Researcher: The target is a GxxExxY protein from Bacteria. The binder covers a greasy patch on its helices and a neighbouring strand, with charged side chains around the rim. Here are the two chains.

Target: MEEKIVYKELSYRIMGILFDVHNTMGGGYQEKYYQKAIKLSLVEQKIPFLEQVRTDLVVHGQIIGRYYIDFVIDHKVVLEIKSRINFSKRDIIQVLGYLRQSNLNLGILASFSTDGLKYKRILKGFENRFEHSSP
Starting binder, 92 residues: SSKAMREFDRIIDDDSGKSVEERAENALKYLESLLAKVKKKSPDKGAVAELEAELSSIRARFKSKGSSKDRVLFKLDVFFDILYIKFPDILQ

In silico complex, binder last:
Amino acid sequence: MEEKIVYKELSYRIMGILFDVHNTMGGGYQEKYYQKAIKLSLVEQKIPFLEQVRTDLVVHGQIIGRYYIDFVIDHKVVLEIKSRINFSKRDIIQVLGYLRQSNLNLGILASFSTDGLKYKRILKGFENRFEHSSP
Amino acid sequence: SSKAMREFDRIIDDDSGKSVEERAENALKYLESLLAKVKKKSPDKGAVAELEAELSSIRARFKSKGSSKDRVLFKLDVFFDILYIKFPDILQ
């Protein structure tokens, strides 16, 4: 049950990559450079992934919008990268939407800013956790 | 969301100027108290023993000189998720 949701060991590997990227690059770069550094680390560690994964917003059988998730790692974990100081509710909703559509259980939202590396684990089914999150 | 989840998130996300090390220690203390509550109420002694061993290992890492307190804090965040999934009724 919890292994299909938490992915403890994979989460540790992913976060290790994020901490190492942050320690190497520091804050102040555009999101695309952090994404590129993360991609290089995933390749080096032979962790399978997809990048820029399309997600459609469908209402009444019609696509009314689309967005792209930065990474889906090992077909298990969604990873979304920002370079802002704080996450918005929109960021969390975007990840939750993809988890529901793809039937995945775990997302990681990470931001590389001059204030440091911040992150939030997003578990499908625990959405109430984010009703009172600070921006 | 549950009281335990809100309190843990308050500790993890504390923005009052506390260091990562302070937040990690407060999270450790809180999780230790939650696990003690679970131990009193749960008949599943095997699951509790596994969680006790895991949390003790994280505290040992926290006390280790030169340890990454950021990595410790992340491990505690993961530990909370496991604890909550296994004992949702006790921790609501």

What holds them together at the outset?

Modeller: Mostly the binder's helix 4. Its F74 sits among the target's S11, Y12, M15, Y119 and R121, V78 touches K8, Y12 and R121, and I85 meets E2, I5 and F126. Around them, binder acids D9, D77 and D81 pair with the target's R129. All of this, outcomes included, is a structure prediction model's opinion of the interface, not a laboratory measurement.

Researcher: The first candidate is S1K + D81E. In the template, S1, in a loop, touches the target's N128; D81, on helix 4, forms salt bridges with R121 and R129 and touches L123. True or false: the pair strengthens binding to the target?

Modeller: False; predicted binding is essentially unchanged, so the template stays. K1 now hydrogen-bonds to the backbone of the target's R129, and E81 keeps both salt bridges while also reaching F126. Glutamate carries the same charge as aspartate, which probably explains why the swap is tolerated.

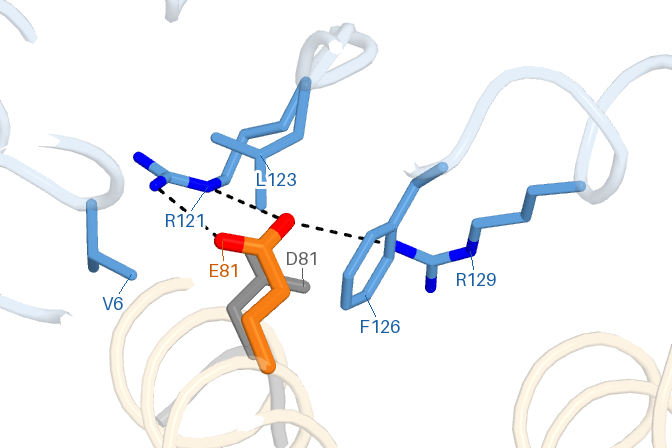
Close-up of D81E: old side chain gray, new one orange, and target residues V6, R121, L123, F126 and R129 blue. Each close-up shows one of several predicted models, with close polar atoms joined by dashes; a bond that most other predictions lack is treated as absent in the text.

Researcher: Next, E54W + Y84D. E54, on helix 3, has a salt bridge with the target's K8, and Y84, on helix 4, lies against F126. Does the binder attach better than before?

Modeller: No, far less well by prediction, and the template stands. W54 still touches K8 but without a salt bridge, and D84 hardly reaches F126. Losing a charge pair and an aromatic contact could each contribute; the pair doesn't separate them.

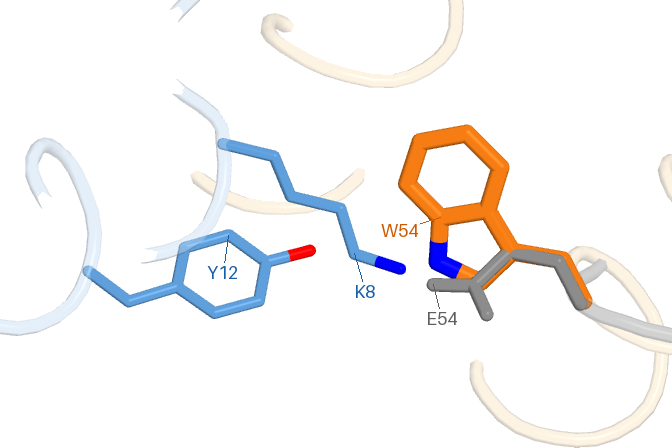
Close-up of E54W with target residues K8 and Y12.

Researcher: F74R + Y84S puts a charge where F74 meets S11, Y12, M15, Y119 and R121 of the target, and a small polar residue where Y84 meets F126. What does that do to affinity?

Modeller: It lowers it, by a large margin in the model's view. The template is kept. Neither new side chain can be placed with confidence, so there are no contacts to read. Arginine is probably a poor match for a greasy pocket that also contains the target's own R121.

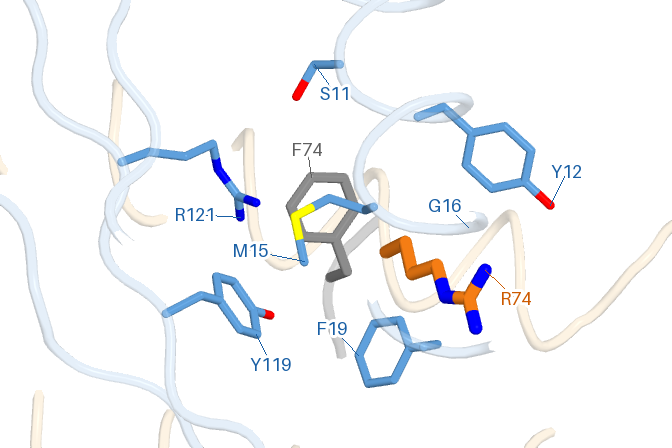
Close-up of F74R with target residues S11, Y12, M15, G16, F19, Y119 and R121.

Researcher: Now D9Y + I85K. D9, on helix 1, touches and salt-bridges the target's R129; I85, on helix 4, touches E2, I5 and F126. Is this a stronger binder than the template?

Modeller: No, it is predicted to be far weaker, and the template remains. Y9 touches F126 and R129 but has no charge to offer, and K85 keeps I5 and F126 while losing E2. The binder's D77 and D81 also lose their salt bridges with R129. That loss of charge pairing is a likely part of the answer.

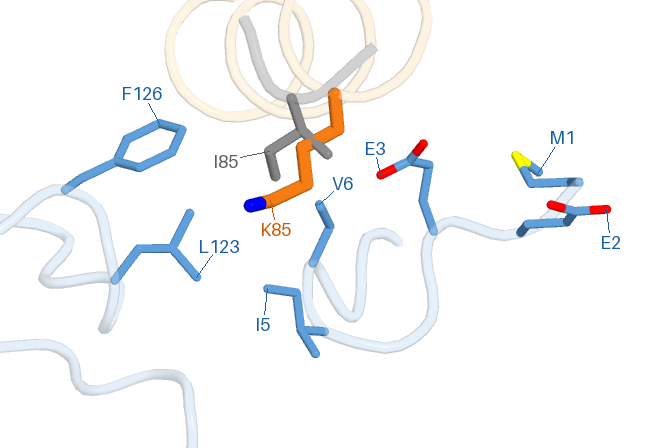
Close-up of I85K with target residues M1, E2, E3, I5, V6, L123 and F126.

Researcher: D70Q + R71Q comes at the start of helix 4. Both residues touch the target's F19, and R71 also salt-bridges D20. How does the pair affect binding?

Modeller: It impairs it, according to the prediction, so the template is unchanged. Both glutamines still touch F19, but the salt bridge to D20 is gone. Glutamine is uncharged, which may be the cost here.

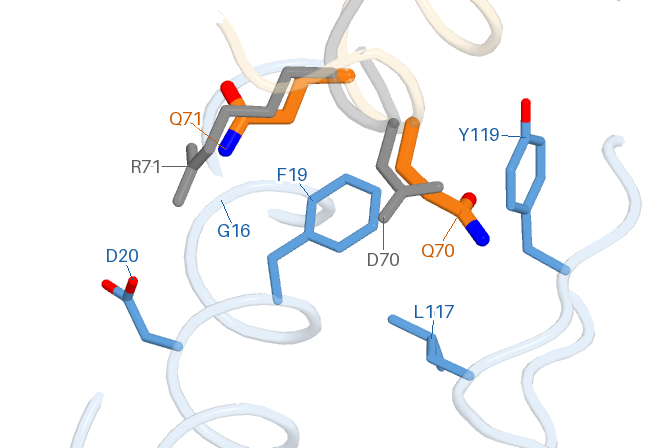
Close-up of D70Q and R71Q with target residues G16, F19, D20, L117 and Y119.

Researcher: V78N + D81P, also on helix 4: V78 touches the target's K8, Y12 and R121, while D81 has its salt bridges to R121 and R129 and its contact with L123. Does this give better affinity than the template has?

Modeller: No, much poorer affinity is predicted, and the template holds. Neither new side chain gets a reliable position. Proline tends to break helices, so it may disturb the whole segment, though N78 also swaps a greasy side chain for a polar one.

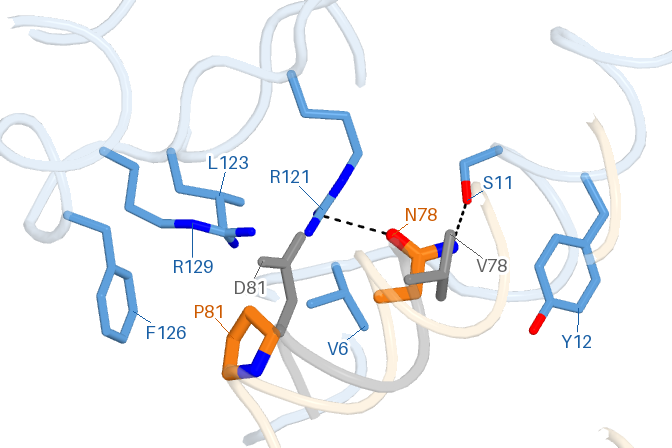
Close-up of V78N and D81P with target residues V6, S11, Y12, R121, L123, F126 and R129.

Researcher: D14Q + K18R moves to the loop after helix 1, where neither D14 nor K18 has a lasting contact with the target. True or false: it strengthens binding?

Modeller: True; binding is predicted to improve, and both changes carry forward into the template. Q14 hydrogen-bonds to the backbone of the target's L117 and Y119 and lies against K118. R18 still touches nothing steadily. Elsewhere, D15 pairs with K118, D9 reaches H132 and F74 reaches F19, while D13 loses its salt bridge with K120. The new hydrogen bonds are a plausible source of the gain.

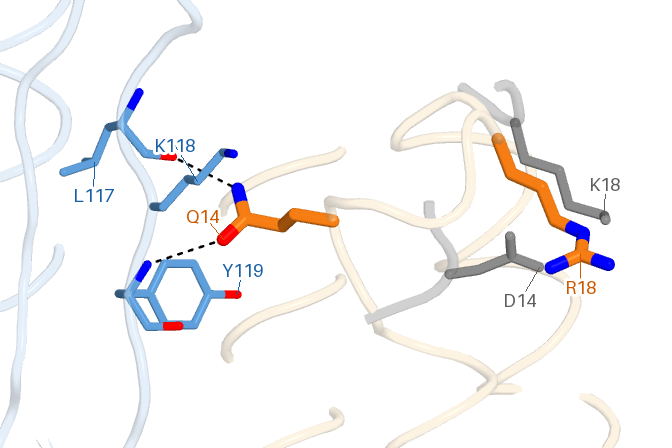
Close-up of D14Q and K18R, the old binder laid onto the new pose, with target residues L117, K118 and Y119.

Researcher: With that template, L73I + I82V trims and reshapes helix 4. L73 only grazes the target's Y119, and I82 touches V6. Does the binder attach better?

Modeller: No, less well by prediction; the template stays. I73 still only grazes Y119, and V82 keeps V6 and adds E2. Contacts from D9 to H132 and from F74 to F19 disappear, but nothing at the changed positions clearly explains the drop.

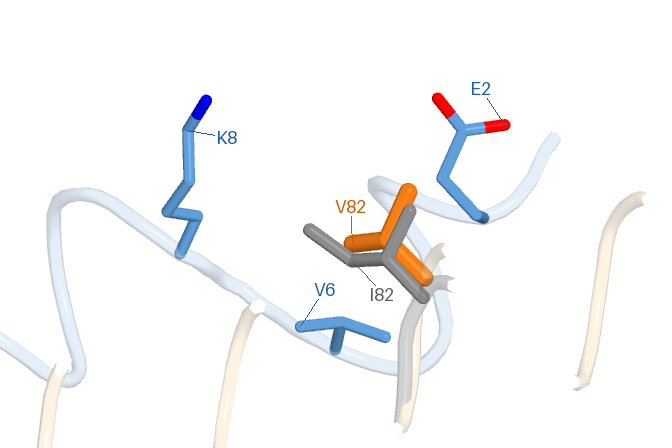
Close-up of I82V with target residues E2, V6 and K8.

Researcher: K75R + D81N keeps one charge and removes another. K75 touches the target's Y12; D81 has the two salt bridges and L123. What happens to affinity?

Modeller: It is predicted to fall, and the template is retained. R75 still touches Y12. N81 keeps L123 and a hydrogen bond to R121, but both salt bridges are gone. Asparagine is close to aspartate in size, so the missing charge is the likelier problem at that position.

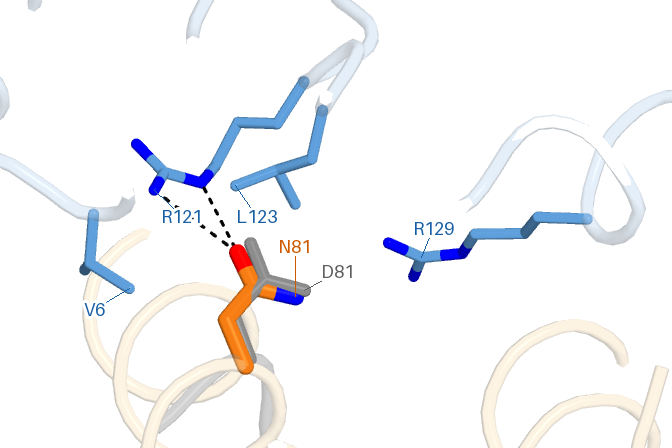
Close-up of D81N with target residues V6, R121, L123 and R129.

Researcher: Q14N + L73F shortens the loop side chain that hydrogen-bonds to the backbone of L117 and Y119, and enlarges L73, which grazes Y119. Is the result stronger than the template?

Modeller: No, weaker in the prediction, so Q14 and L73 stay. N14 has no lasting contact with the target, and F73 still just grazes Y119. Asparagine is one carbon shorter than glutamine, perhaps too short to reach.

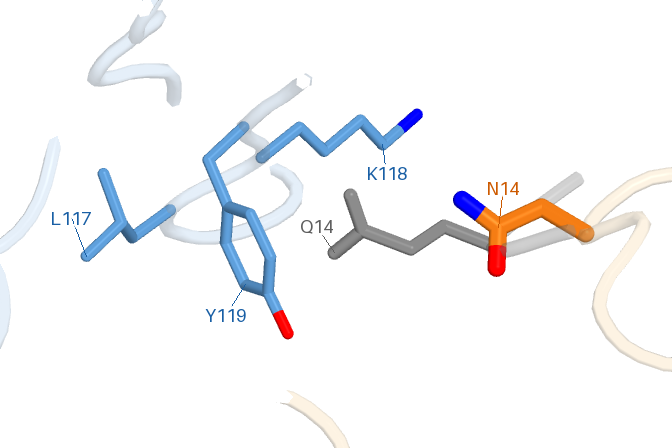
Close-up of Q14N with target residues L117, K118 and Y119.

Researcher: S1M + V78I adds greasy bulk at both sites. S1 touches the target's N128, V78 touches K8, Y12 and R121. What does it do to binding?

Modeller: It weakens it, as modelled, and the template stands. M1 shifts to R129, while I78 touches exactly the residues V78 did. The contacts therefore don't explain the result; a tight fit around position 78 is only a possibility.

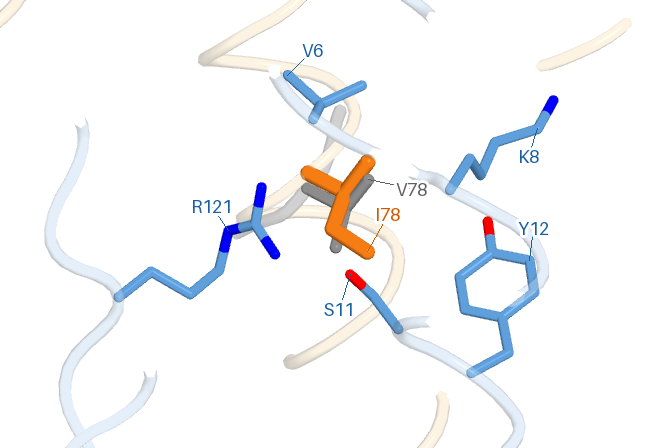
Close-up of V78I with target residues V6, K8, S11, Y12 and R121.

Researcher: K75I + I85R reverses the character of two helix 4 positions. K75 touches the target's Y12; I85, in this template, touches E2 and F126. Is affinity better?

Modeller: No, far poorer affinity is expected, and the template is kept. I75 still touches Y12, and R85 touches I5 and F126 but no longer E2. A charged group among greasy neighbours is a reasonable suspect, though K75I may contribute.

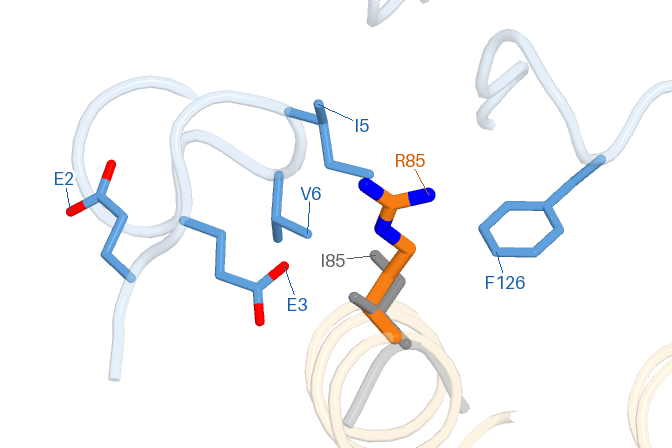
Close-up of I85R with target residues E2, E3, I5, V6 and F126.

Researcher: S1T + L73T is milder: S1 touches the target's N128 and L73 grazes Y119. True or false: binding gets stronger?

Modeller: False; it is predicted to be about equal, so the template doesn't move. T1 still touches N128 and T73 still grazes Y119. D9 loses H132 and F74 loses F19, so the prediction can hold level without those two contacts. Both changed sites sit at the margin, which may be why little happens.

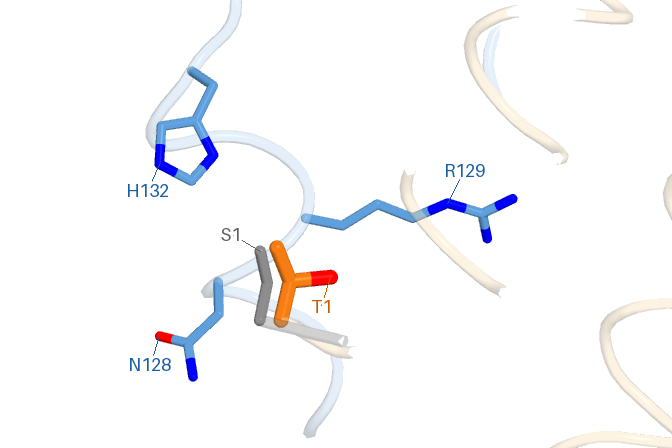
Close-up of S1T with target residues N128, R129 and H132.

Researcher: F74A + I85V shrinks two greasy side chains. F74 now touches S11, Y12, M15, F19, Y119 and R121 of the target; I85 touches E2 and F126. Does the binder attach better than before?

Modeller: Yes, better by prediction, and both changes join the template. A74 keeps only M15 and F19, while V85 touches E2, I5, V6 and F126. E54 also gains a hydrogen bond to Y12. Smaller side chains may settle more easily here, but the pair leaves open which change helps.

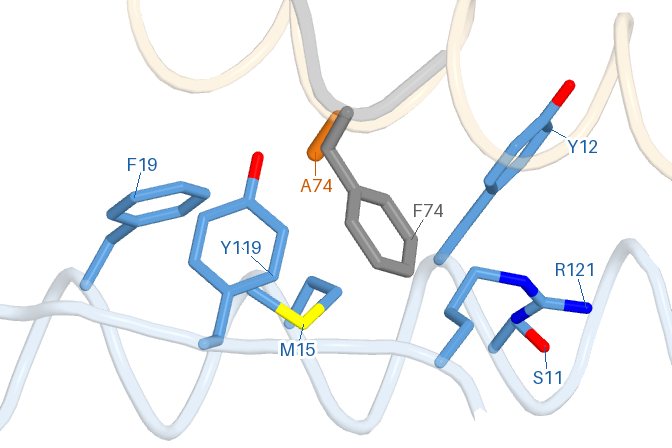
Close-up of F74A with target residues S11, Y12, M15, F19, Y119 and R121.

Researcher: M5R + A74L follows. M5, on helix 1, touches the target's E127 and R129; A74 touches M15 and F19. What does this do to affinity?

Modeller: It leaves it about level in the prediction, and the template stays. R5 touches only N128. L74 adds Y12 and Y119, but E54 loses its hydrogen bond to Y12. Leucine is greasy like its surroundings, so gains and losses may simply offset.

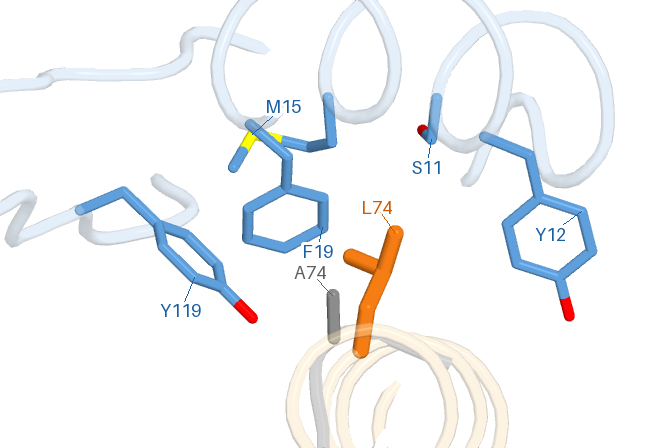
Close-up of A74L with target residues S11, Y12, M15, F19 and Y119.

Researcher: D81I + I82F makes this stretch greasier. D81 touches V6 and L123 and salt-bridges R121 and R129 of the target; I82 touches V6 and K8. Is it stronger than the template?

Modeller: No, weaker as computed, and the template holds. I81 keeps V6 and L123 and touches R121 without a salt bridge; F82 adds E2. D9 switches its salt bridge from R129 to R121. More greasy contact apparently doesn't repay the lost charge at 81, though F82 may matter too.

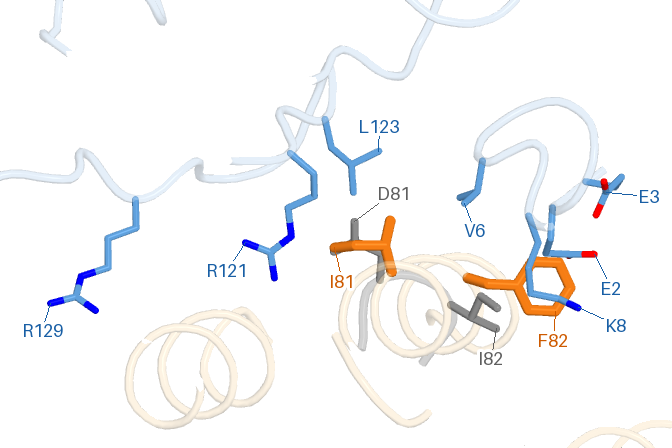
Close-up of D81I and I82F with target residues E2, E3, V6, K8, R121, L123 and R129.

Researcher: M5Q + D9S makes helix 1 more polar. M5 touches the target's E127 and R129, and D9 touches and salt-bridges R129. How does binding respond?

Modeller: It hardly changes in the prediction, so the template remains. Q5 hydrogen-bonds to the backbone of F126 and touches N128 and R129, while S9 just brushes R129. The new hydrogen bond may make up for the lost salt bridge.

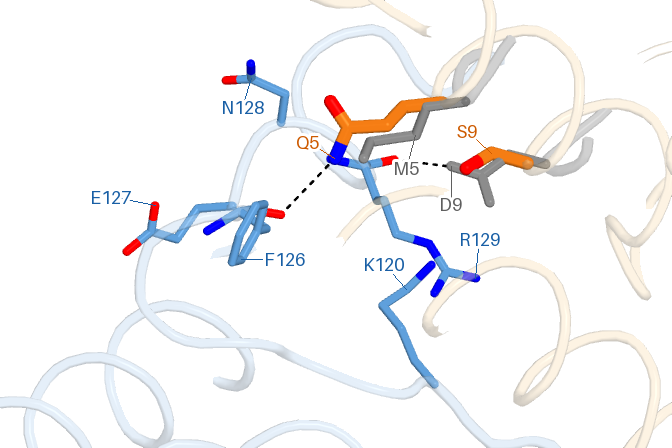
Close-up of M5Q and D9S with target residues K120, F126, E127, N128 and R129.

Researcher: D81M + Y84H: D81 has its two salt bridges plus V6 and L123, and Y84 lies against the target's F126. Does affinity improve?

Modeller: No, it is predicted to be far poorer, and the template is untouched. M81 keeps V6 and L123 but neither salt bridge. H84 still touches F126, so contact alone doesn't show what is wrong there. The missing charge at 81 is the clearer suspect.

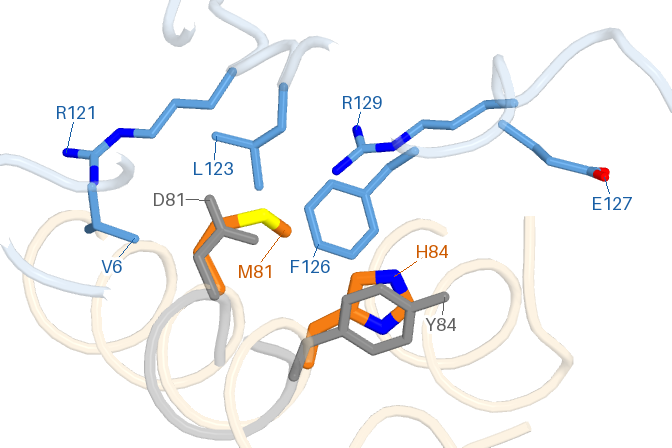
Close-up of D81M and Y84H with target residues V6, R121, L123, F126, E127 and R129.

Researcher: F8A + Q14T: F8, on helix 1, grazes the target's R129, and Q14 hydrogen-bonds to the backbone of L117 and Y119 and touches K118. True or false: this strengthens binding?

Modeller: False; binding is predicted to weaken, and the template stays. Neither A8 nor T14 has a lasting contact, and the whole pose shifts. Threonine is shorter than glutamine and may not reach the strand, but F8A could also be involved.

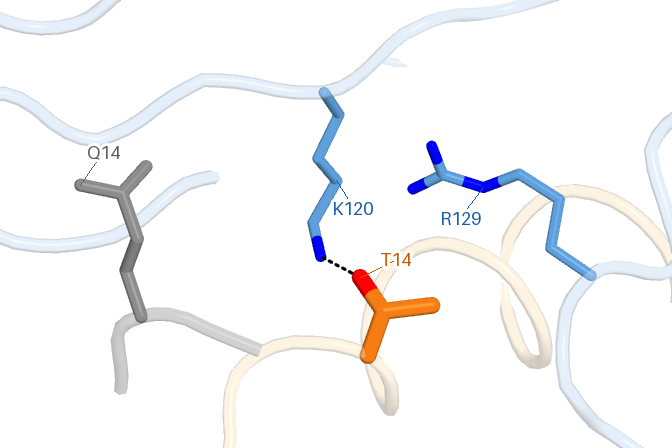
Close-up of Q14T, the old binder laid onto the new pose, with target residues K120 and R129.

Researcher: Which design finishes best?

Modeller: The template carrying D14Q, K18R, F74A and I85V, predicted to bind far more strongly than the start.

Final binder: SSKAMREFDRIIDQDSGRSVEERAENALKYLESLLAKVKKKSPDKGAVAELEAELSSIRARFKSKGSSKDRVLAKLDVFFDILYVKFPDILQ

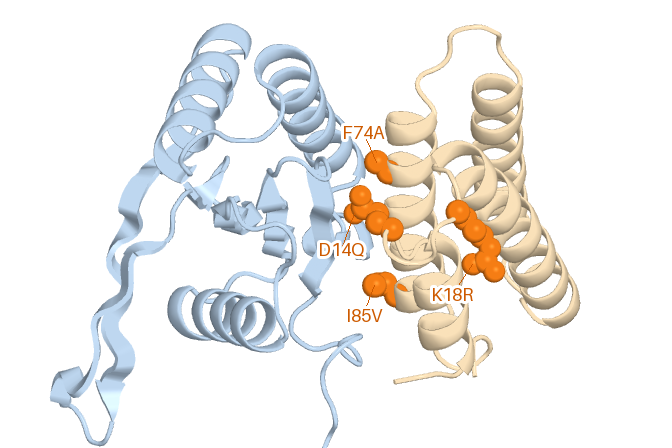
The whole final complex, target pale blue and binder pale orange, with the side chains that differ from the start as orange spheres.

Researcher: So what does this target want from a binder?

Modeller: The predictions favor a helix with a greasy face and acids beside it. Every candidate changes two residues, so no single change is proven. At 85, facing I5 and F126, valine does well, while lysine and arginine appear only in candidates predicted to be much weaker. At 74, alanine and leucine are acceptable and arginine is suspect. Keep valine at 78 and isoleucine at 82; the alternatives tried all come with predicted losses.

At 81, keep an acid for R121 and R129: glutamate holds level, whereas asparagine, proline, isoleucine and methionine all come with a predicted drop in binding. Keep tyrosine at 84 against F126, since aspartate, serine and histidine each appear in candidates predicted to be far weaker. Glutamine at 14 suits the strand backbone better than the shorter asparagine or threonine seems to. Retaining E54 for K8 and R71 for D20 is also prudent, as is K75 beside Y12, though the contacts don't say why.

Positions 1 and 5 look forgiving, and D9 can apparently become serine when M5Q comes with it. Above all, the predictions favor keeping charge out of the greasy patch and keeping the acid that faces the arginines.